The target was a glutaredoxin domain-containing protein from unclassified Caudoviricetes.

Target sequence: MIEVYTSPSCPKCAAIKMYLDAQKVNYLEKSVTVEKFMGELVAQNILTVPVVKYGDKICTGFNKKFLDGVIQDVRCNKNN

Starting nanobody (both chains numbered sequentially): EVQLVESGGGLVQAGGFLRLSCELRGSTFDDYIVAWFRQAPGKEREFVAGMRDITRYAEFVKGRFTISRDNAKSTVYLQMSSLKPEDTAIYFCARTSEGGSTVEEEDMAYWGRGTQVTVSS

The predicted pose of the binder on its target:
């Protein structure tokens, strides 16, 4: 499952969601207004959103190459 | 030329208060992580506080310090309270490069010269 960490006023977060929506892939939005999700980023010293996580893969910011790779993995239904 | 200029340090008695300021010249703090680090004599520089979308404090802060920013003034603050002799150090402000996402020292592209904070017992 693709996980996207976001905040309410975040243009890059909106861009990732729009891109994933256009690609018709499911994702779980994790708003940092929720303390648990904020704490997950802080544990890794990450202070920015967006963050995209898929399994052990993580990327900060909007990175189309990273997103495309993760989308391909989801579509191939690869279970690693 | 990007320049970070700290001010507000000084000598204060234990239990006292100080507010440090960090002015960025030649650029903006918008969309960057800003952080305070400190270095006591004979010790390695250590993280104190950082902020962008998320604000984080080092464990030793224990609610005594507050980081804030005023992007219109290109200024970052560190409000320090309940100061202890252990807080004596040179305090540095820092800002990441574009795309920097963590408060690791290695992610900081610009550093101020530092401002001395001395807390007497």
């Amino acid at each position: 499952m693709i996980e996207v960490y976001t905040s309410p006023s975040c243009p890059k977060c909106a861009a990732i969601k729009m891109y994933l929506d256009a690609q018709k892939v499911n994702y779980l939005e994790k708003s940092v207004t929720v303390e648990k999700f904020m704490g997950e980023l802080v544990a890794q010293n990450i202070l920015t959103v967006p963050v995209v996580k898929y399994g052990d893969k993580i990327c900060t910011g909007f990175n189309k190459k990273f997103l495309d790779g993760v989308i391909q993995d989801v579509r191939c239904n690869k279970n690693n | 030329e990007v320049q970070l200029v700290e001010s507000g340090g000084g000598l204060v008695q234990a239990g006292g208060f100080l507010r440090l300021s960090c002015e960025l010249r030649g650029s903006t703090f918008d969309d960057y992580i800003v952080a305070w680090f400190r270095q006591a004599p004979g010790k390695e520089r250590e993280f104190v506080a950082g902020m962008r979308d998320i604000t984080r404090y080092a464990e030793f802060v224990k609610g005594r310090f507050t980081i804030s920013r005023d992007n219109a003034k290109s200024t970052v603050y560190l409000q320090m309270s309940s100061l202890k002799p252990e807080d004596t150090a040179i305090y540095f402000c820092a800002r990441t490069s574009e795309g920097g996402s963590t408060v690791e020292e290695e992610d900081m592209a610009y550093w101020g010269r530092g401002t001395q904070v001395t807390v007497s017992s």

All structures and binding effects described here came from computation rather than measurement.

## Candidate 1: D53V

Due to D53V, the predicted interaction was undermined. In the binder's CDR2, Asp53 had formed a main-chain hydrogen bond with target Leu47, rested against Thr48 and Val49, and hydrogen-bonded to the Val49 backbone. The valine variant could not be placed reliably on the target, plausibly because its nonpolar side chain cannot accept a hydrogen bond.

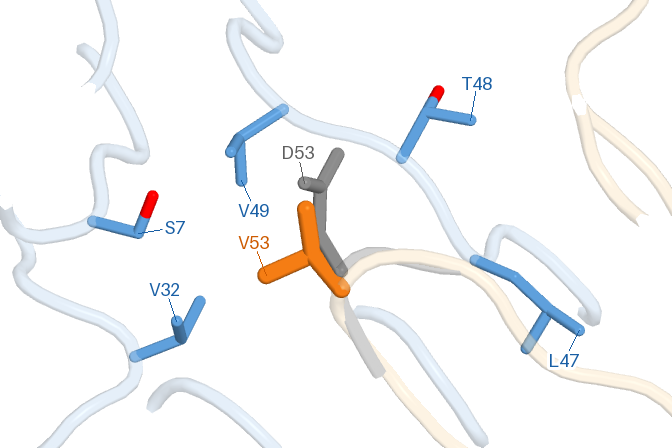
D53V near target Leu47, Thr48 and Val49, with the old side chain gray, the new one orange and target residues blue. Dashes in these pictures mark polar contacts in a single prediction; some don't hold up in repeat predictions, and the text doesn't count them.

## Candidate 2: I54L

Variant I54L behaved in the model as a binder roughly equivalent to the parent sequence. This CDR2 position kept its main-chain bond to target Leu47 and its hydrophobic contacts with Met38, Leu41 and Leu47. Leucine also reached Val32 and Val42, and binder Arg56 settled against target Asn45. The broader contact brought no clear benefit, and the mutation was not retained.

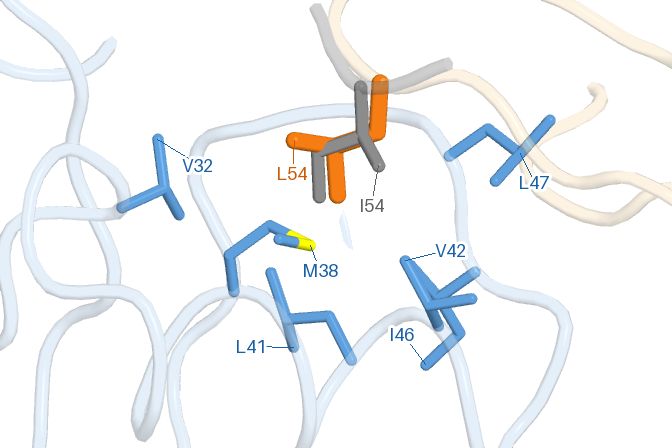
I54L among target Val32, Met38, Leu41, Val42 and Leu47.

## Candidate 3: R52G

When introduced into this binder, R52G improved predicted binding. Arg52 of CDR2 had leaned on target Thr48, whereas glycine only grazed Leu47, and binder Ser101 also lost its packing against Thr48. These losses did not explain the gain, although removing a bulky side chain may have eased crowding. This candidate became the parent sequence.

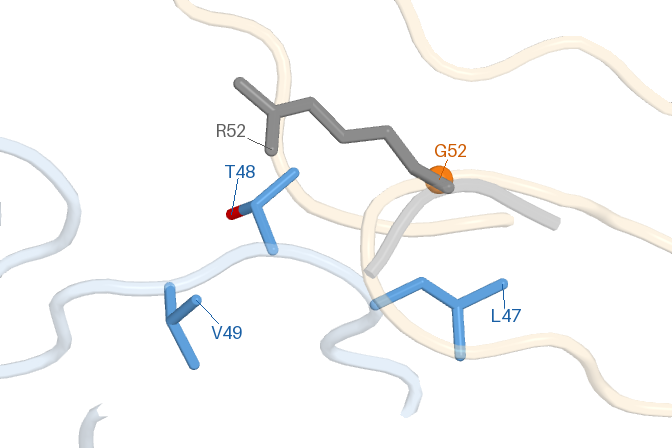
R52G beside target Leu47, Thr48 and Val49.

## Candidate 4: G50W+V103E

With G50W+V103E applied, predicted binding went down sharply, and no dependable complex emerged. Gly50 of CDR2 had lain just within reach of target Leu47, while Val103 of CDR3 had contacted Leu47 and Asn45 and formed a main-chain bond with the latter. Either tryptophan's bulk or a charge beside the hydrophobic Leu47 could have been responsible.

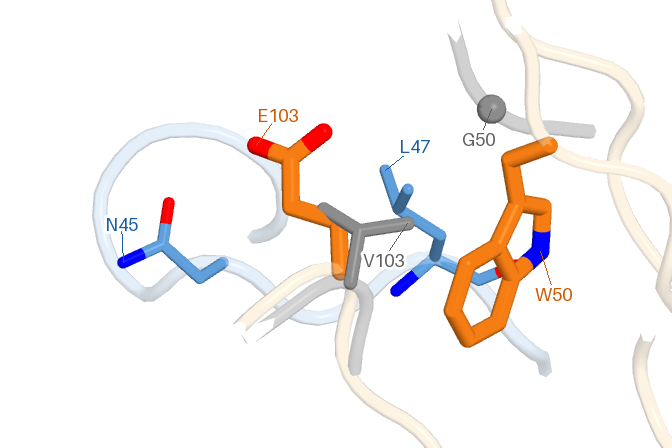
G50W+V103E with target Asn45 and Leu47.

## Candidate 5: I54L+G100I

Due to I54L+G100I, the modelled interaction was reinforced. Leu54 again added target Val32 and Val42 to its neighbors, while Ile100 of CDR3, like the glycine before it, only brushed Thr48. Binder Ser101 gained a hydrogen bond and packing with Thr48, and Arg56 replaced Glu104 in packing against target Asn45. Isoleucine may have stiffened CDR3, but this comparison could not apportion the gain. Both mutations entered the parent sequence.

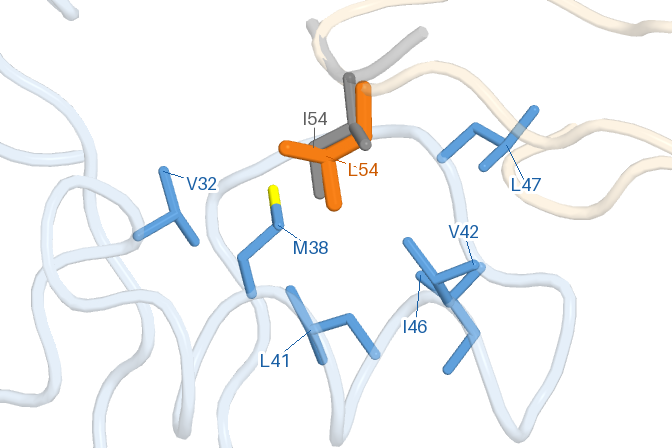
The I54L mutation with target Val32, Met38, Leu41, Val42 and Leu47.

## Candidate 6: L54I

The revertant L54I behaved as a compromised binder in the prediction. Isoleucine kept the main-chain bond to target Leu47 but lost Val42, and binder Arg56 no longer lay against target Asn45. Leucine, which branches farther from the backbone, therefore appeared to contribute alongside Gly52 and Ile100, despite having been neutral in the starting sequence. Leu54 was kept.

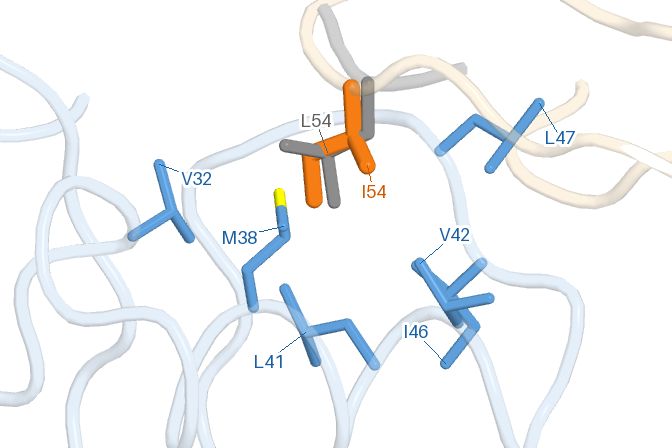
L54I among target Val32, Met38, Leu41, Val42 and Leu47.

## Candidate 7: L54F

When introduced into the parent sequence, L54F impaired predicted binding. Phenylalanine retained leucine's hydrophobic partners and added target Thr48, and binder Glu104 regained packing with target Asn45. However, the main-chain bond from position 54 to Leu47 disappeared. The rigid ring may have fitted this patch less well than leucine despite touching more of it.

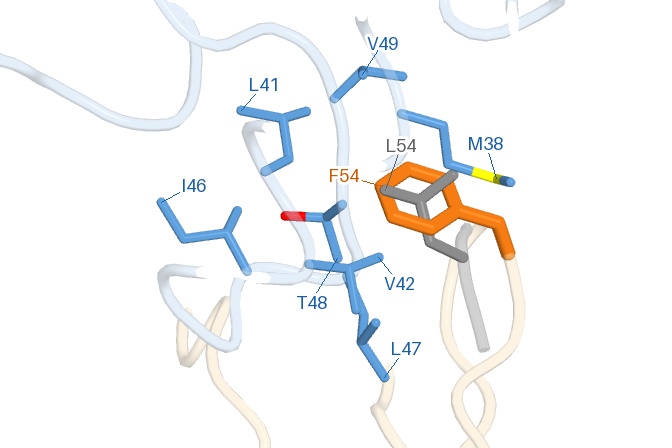
L54F against target Met38, Leu41, Val42, Leu47 and Thr48.

## Candidate 8: I33T

Applying I33T made predicted binding fall steeply. Ile33 of CDR1 had covered target Leu47 and Thr48, and with threonine the binder's placement became uncertain. Threonine is also beta-branched but is smaller and polar, which suggested that hydrophobic bulk was needed here.

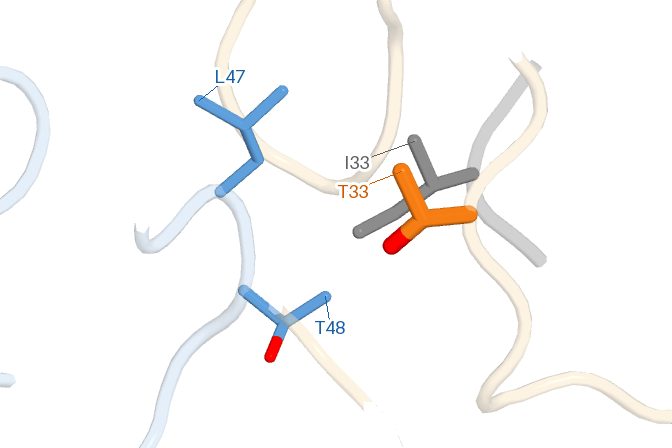
I33T facing target Leu47 and Thr48.

## Candidate 9: D53G

Due to D53G, the computed interaction was severely undermined, leaving no trustworthy binding geometry. Glycine could in principle keep the main-chain bond to target Leu47, but had no side chain to meet Thr48 or the Val49 backbone. Since valine had also fared poorly, the aspartate's polar group seemed important, and added loop flexibility may have compounded its loss.

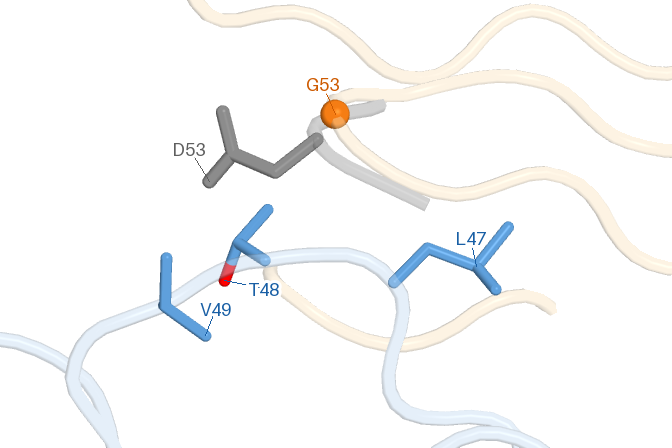
D53G beside target Leu47, Thr48 and Val49.

## Candidate 10: G52F

Variant G52F was predicted to be a weaker binder. Phenylalanine restored contact between position 52 and target Thr48, and binder Glu104 gained packing with Asn45, but binder Leu54 lost target Met38 and Arg56 lost Leu47. Both arginine and phenylalanine had now reached Thr48 yet trailed glycine, suggesting that bulk here disturbed the seating of CDR2.

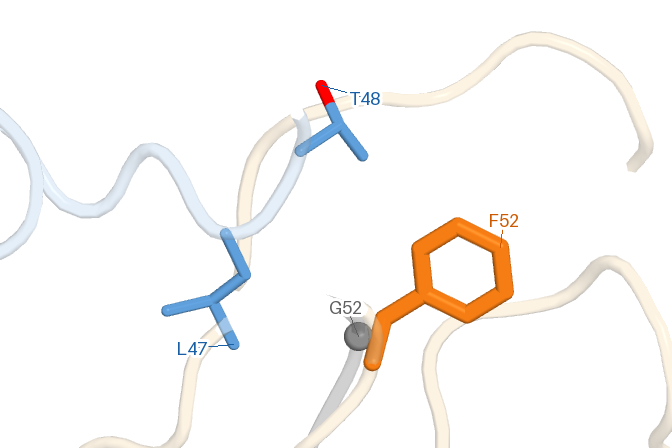
G52F next to target Leu47 and Thr48.

## Candidate 11: G50P

When placed in this binder, G50P greatly impaired predicted binding, and the complex was left poorly defined. Gly50 had made only marginal contact with target Leu47, so lost packing was an unlikely cause. Proline restricts the backbone and lacks an amide hydrogen, and may have distorted the strand at the base of CDR2.

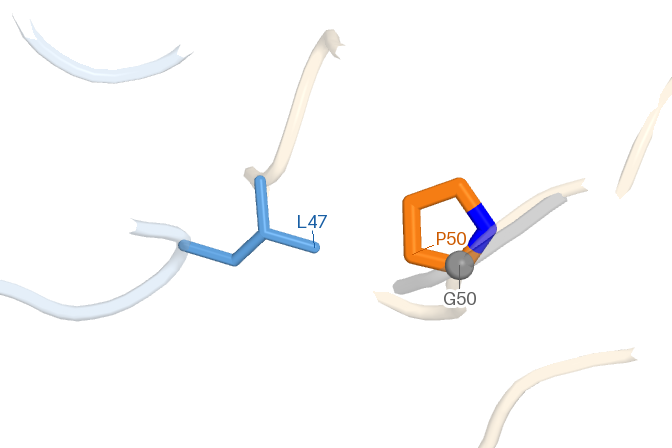
G50P near target Leu47, with the variant laid onto the earlier design's pose.

## Candidate 12: I33S+R56S

With I33S+R56S applied, predicted binding dropped markedly, and no credible arrangement was found. Ile33 had covered target Leu47 and Thr48, while Arg56 of CDR2 had stretched across Val42, Asn45 and Leu47 and hydrogen-bonded to Asn45. Serine was probably too short for either role. The result agreed with I33T but did not isolate the cost of R56S.

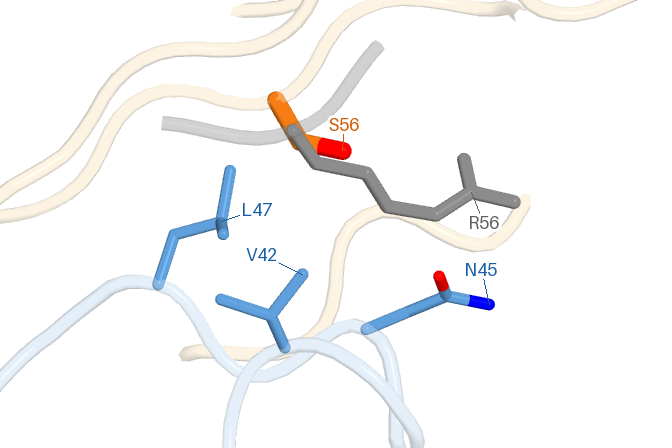
The R56S mutation with target Val42, Asn45 and Leu47.

## Candidate 13: S101Y

Due to S101Y, the predicted interaction was weakened. Tyrosine at this CDR3 position preserved the main-chain bond to target Leu47 and the packing against Thr48 and Thr60, but lost serine's hydrogen bonds to both threonines. Its hydroxyl presumably lay too far from the backbone to serve the same partners.

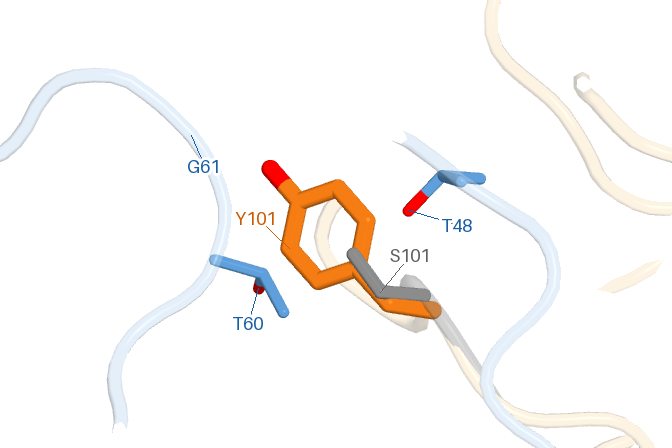
S101Y beside target Thr48, Thr60 and Gly61.

## Candidate 14: D53Y

Variant D53Y behaved as a heavily compromised binder in the model and had no well-supported position on the target. A large aromatic ring was unlikely to reproduce the aspartate's close approach to target Thr48 and the Val49 backbone. Branched, minimal and aromatic replacements had all lost ground, consistent with a need for a short hydrogen-bond acceptor.

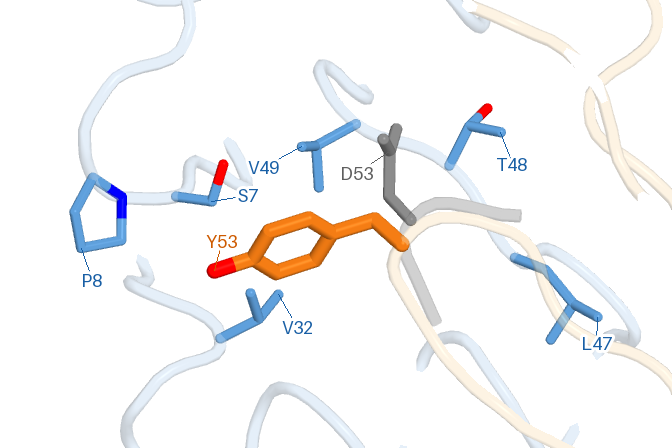
D53Y near target Ser7, Pro8, Leu47, Thr48 and Val49.

## Candidate 15: G50N+S101W

When introduced together, G50N+S101W strongly impaired predicted binding and left the docking unresolved. Asparagine added a polar group where Gly50 had skimmed target Leu47, and tryptophan removed the Ser101 hydroxyl suited to target Thr48 and Thr60. Both positions had tolerated larger residues poorly, so neither mutation could be singled out.

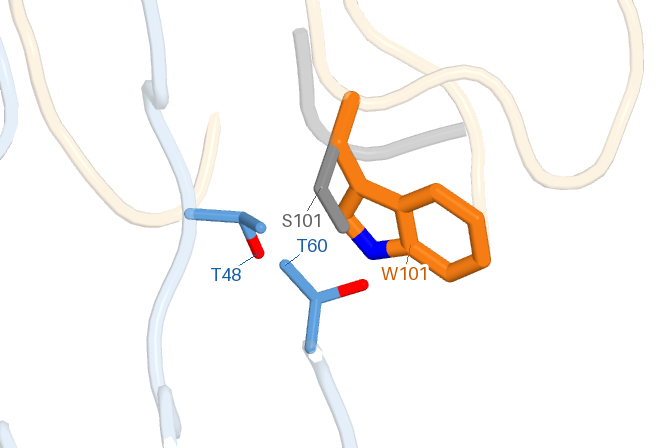
The S101W mutation with target Thr48 and Thr60.

## Candidate 16: R56K

With R56K applied, predicted binding went up. Lysine kept the hydrogen bond to target Asn45 and the contacts with Val42 and Leu47, while packing against Asn45 passed to binder Glu104. The slimmer side chain may have fitted better, but the contacts gave no clear explanation, as Glu104 had made the same gain in less favorable candidates. R56K joined the parent sequence.

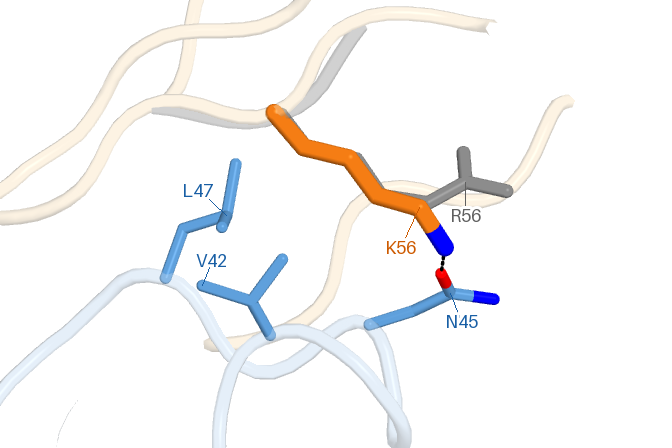
R56K alongside target Val42, Asn45 and Leu47.

## Candidate 17: L54S+S101T

Due to L54S+S101T, the modelled interaction was badly undermined, and the binder's orientation became unreliable. In the current parent sequence, Leu54 had nestled among target Val32, Leu41, Val42 and Leu47, a patch that serine would leave largely uncovered. Threonine kept a hydroxyl at position 101 but added a methyl group near target Thr48 and Thr60. The two effects were not separated.

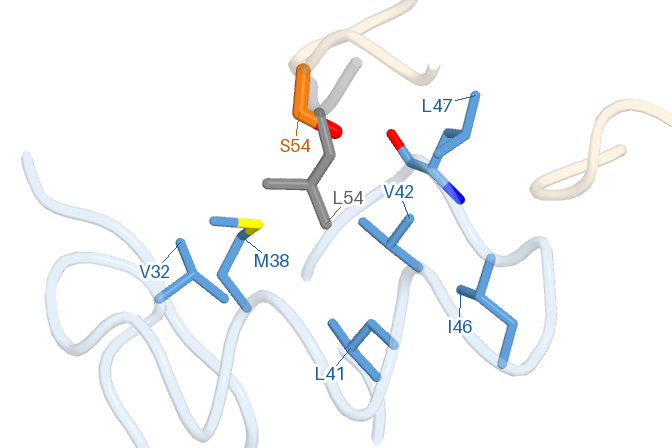
The L54S mutation near target Val32, Leu41, Val42 and Leu47, with the variant laid onto the earlier design's pose.

## Candidate 18: L54F+I100A

Variant L54F+I100A behaved as a poorer binder in the prediction. Phe54 kept its main-chain bond to target Leu47 this time and added Met38, Thr48 and Val49, while Ala100 made no persistent target contact. Binder Lys56 gained a hydrogen bond to the target Val42 backbone, but Asp53 lost packing against Val49. The ring may have crowded Asp53, although a cost from I100A could not be excluded.

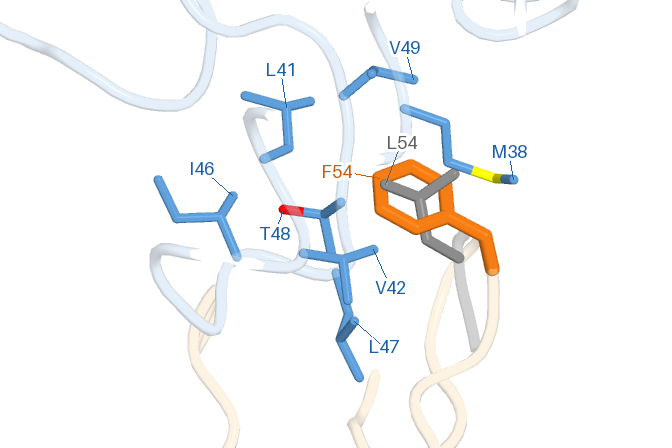
The L54F mutation with target Met38, Leu41, Val42, Leu47, Thr48 and Val49.

## Candidate 19: L54R

When introduced into this binder, L54R drastically impaired predicted binding, and no convincing complex was obtained. Arginine would have placed a charge among target Val32, Leu41, Val42 and Leu47, nonpolar side chains that suited leucine but could offer little compensation for stripping water from a charged group.

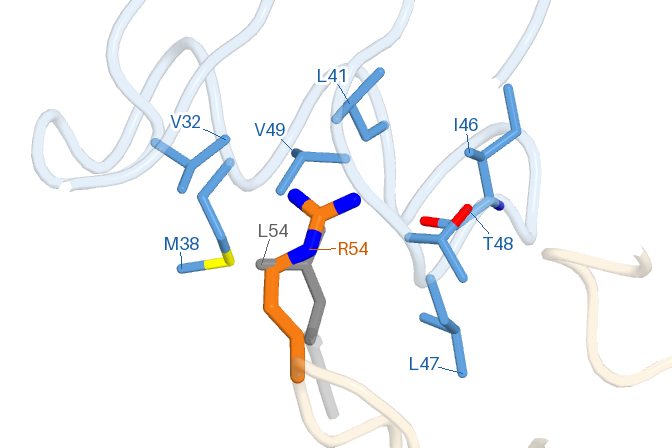
L54R near target Val32, Met38, Leu41 and Leu47, with the variant laid onto the earlier design's pose.

## Final design and target preferences

The best design overall was candidate 16, carrying R52G+I54L+R56K+G100I. It was predicted to bind far better than the starting nanobody, and its interface was modelled with moderate confidence.

Final sequence: EVQLVESGGGLVQAGGFLRLSCELRGSTFDDYIVAWFRQAPGKEREFVAGMGDLTKYAEFVKGRFTISRDNAKSTVYLQMSSLKPEDTAIYFCARTSEGISTVEEEDMAYWGRGTQVTVSS

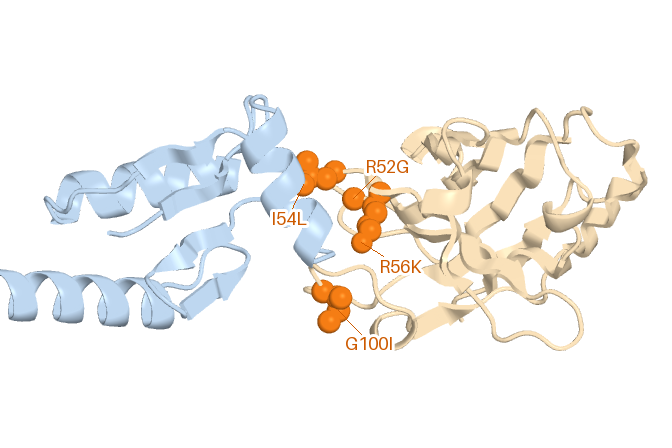
The final complex, with the target pale blue, the binder pale orange and side chains that differ from the start as orange spheres.

The predicted interface centered on the target loop from Asn45 to Val49. Binder Asp53, Leu54 and Ser101 made main-chain hydrogen bonds with target Leu47, and binder Val103 made one with Asn45. Binder Thr102 lay against target Asn45 and Ile46, and Glu104 hydrogen-bonded to Asn45, although neither binder position was varied.

The predictions favored aliphatic side chains around target Leu47: isoleucine at binder position 33, and leucine at 54 to reach Val32, Leu41 and Val42. They favored short polar residues at the neighboring hydrogen-bonding sites, with Asp53 meeting the target Val49 backbone and Ser101 pairing with Thr48 and Thr60. Lysine was preferred at 56, spanning target Val42 and Leu47 while bonding to Asn45. Glycine was the best residue tried at 50 and 52. Ile100 and Val103 were retained on weaker evidence, having been changed only together with other positions.

The predictions disfavored replacing Asp53 or Gly50, bulk at 52 or 101, a small polar residue at 33, and a charge or aromatic ring at 54. Extra contacts alone were a poor guide, and the favored side chains were those that fitted the hydrophobic patch while preserving the hydrogen bonds around it.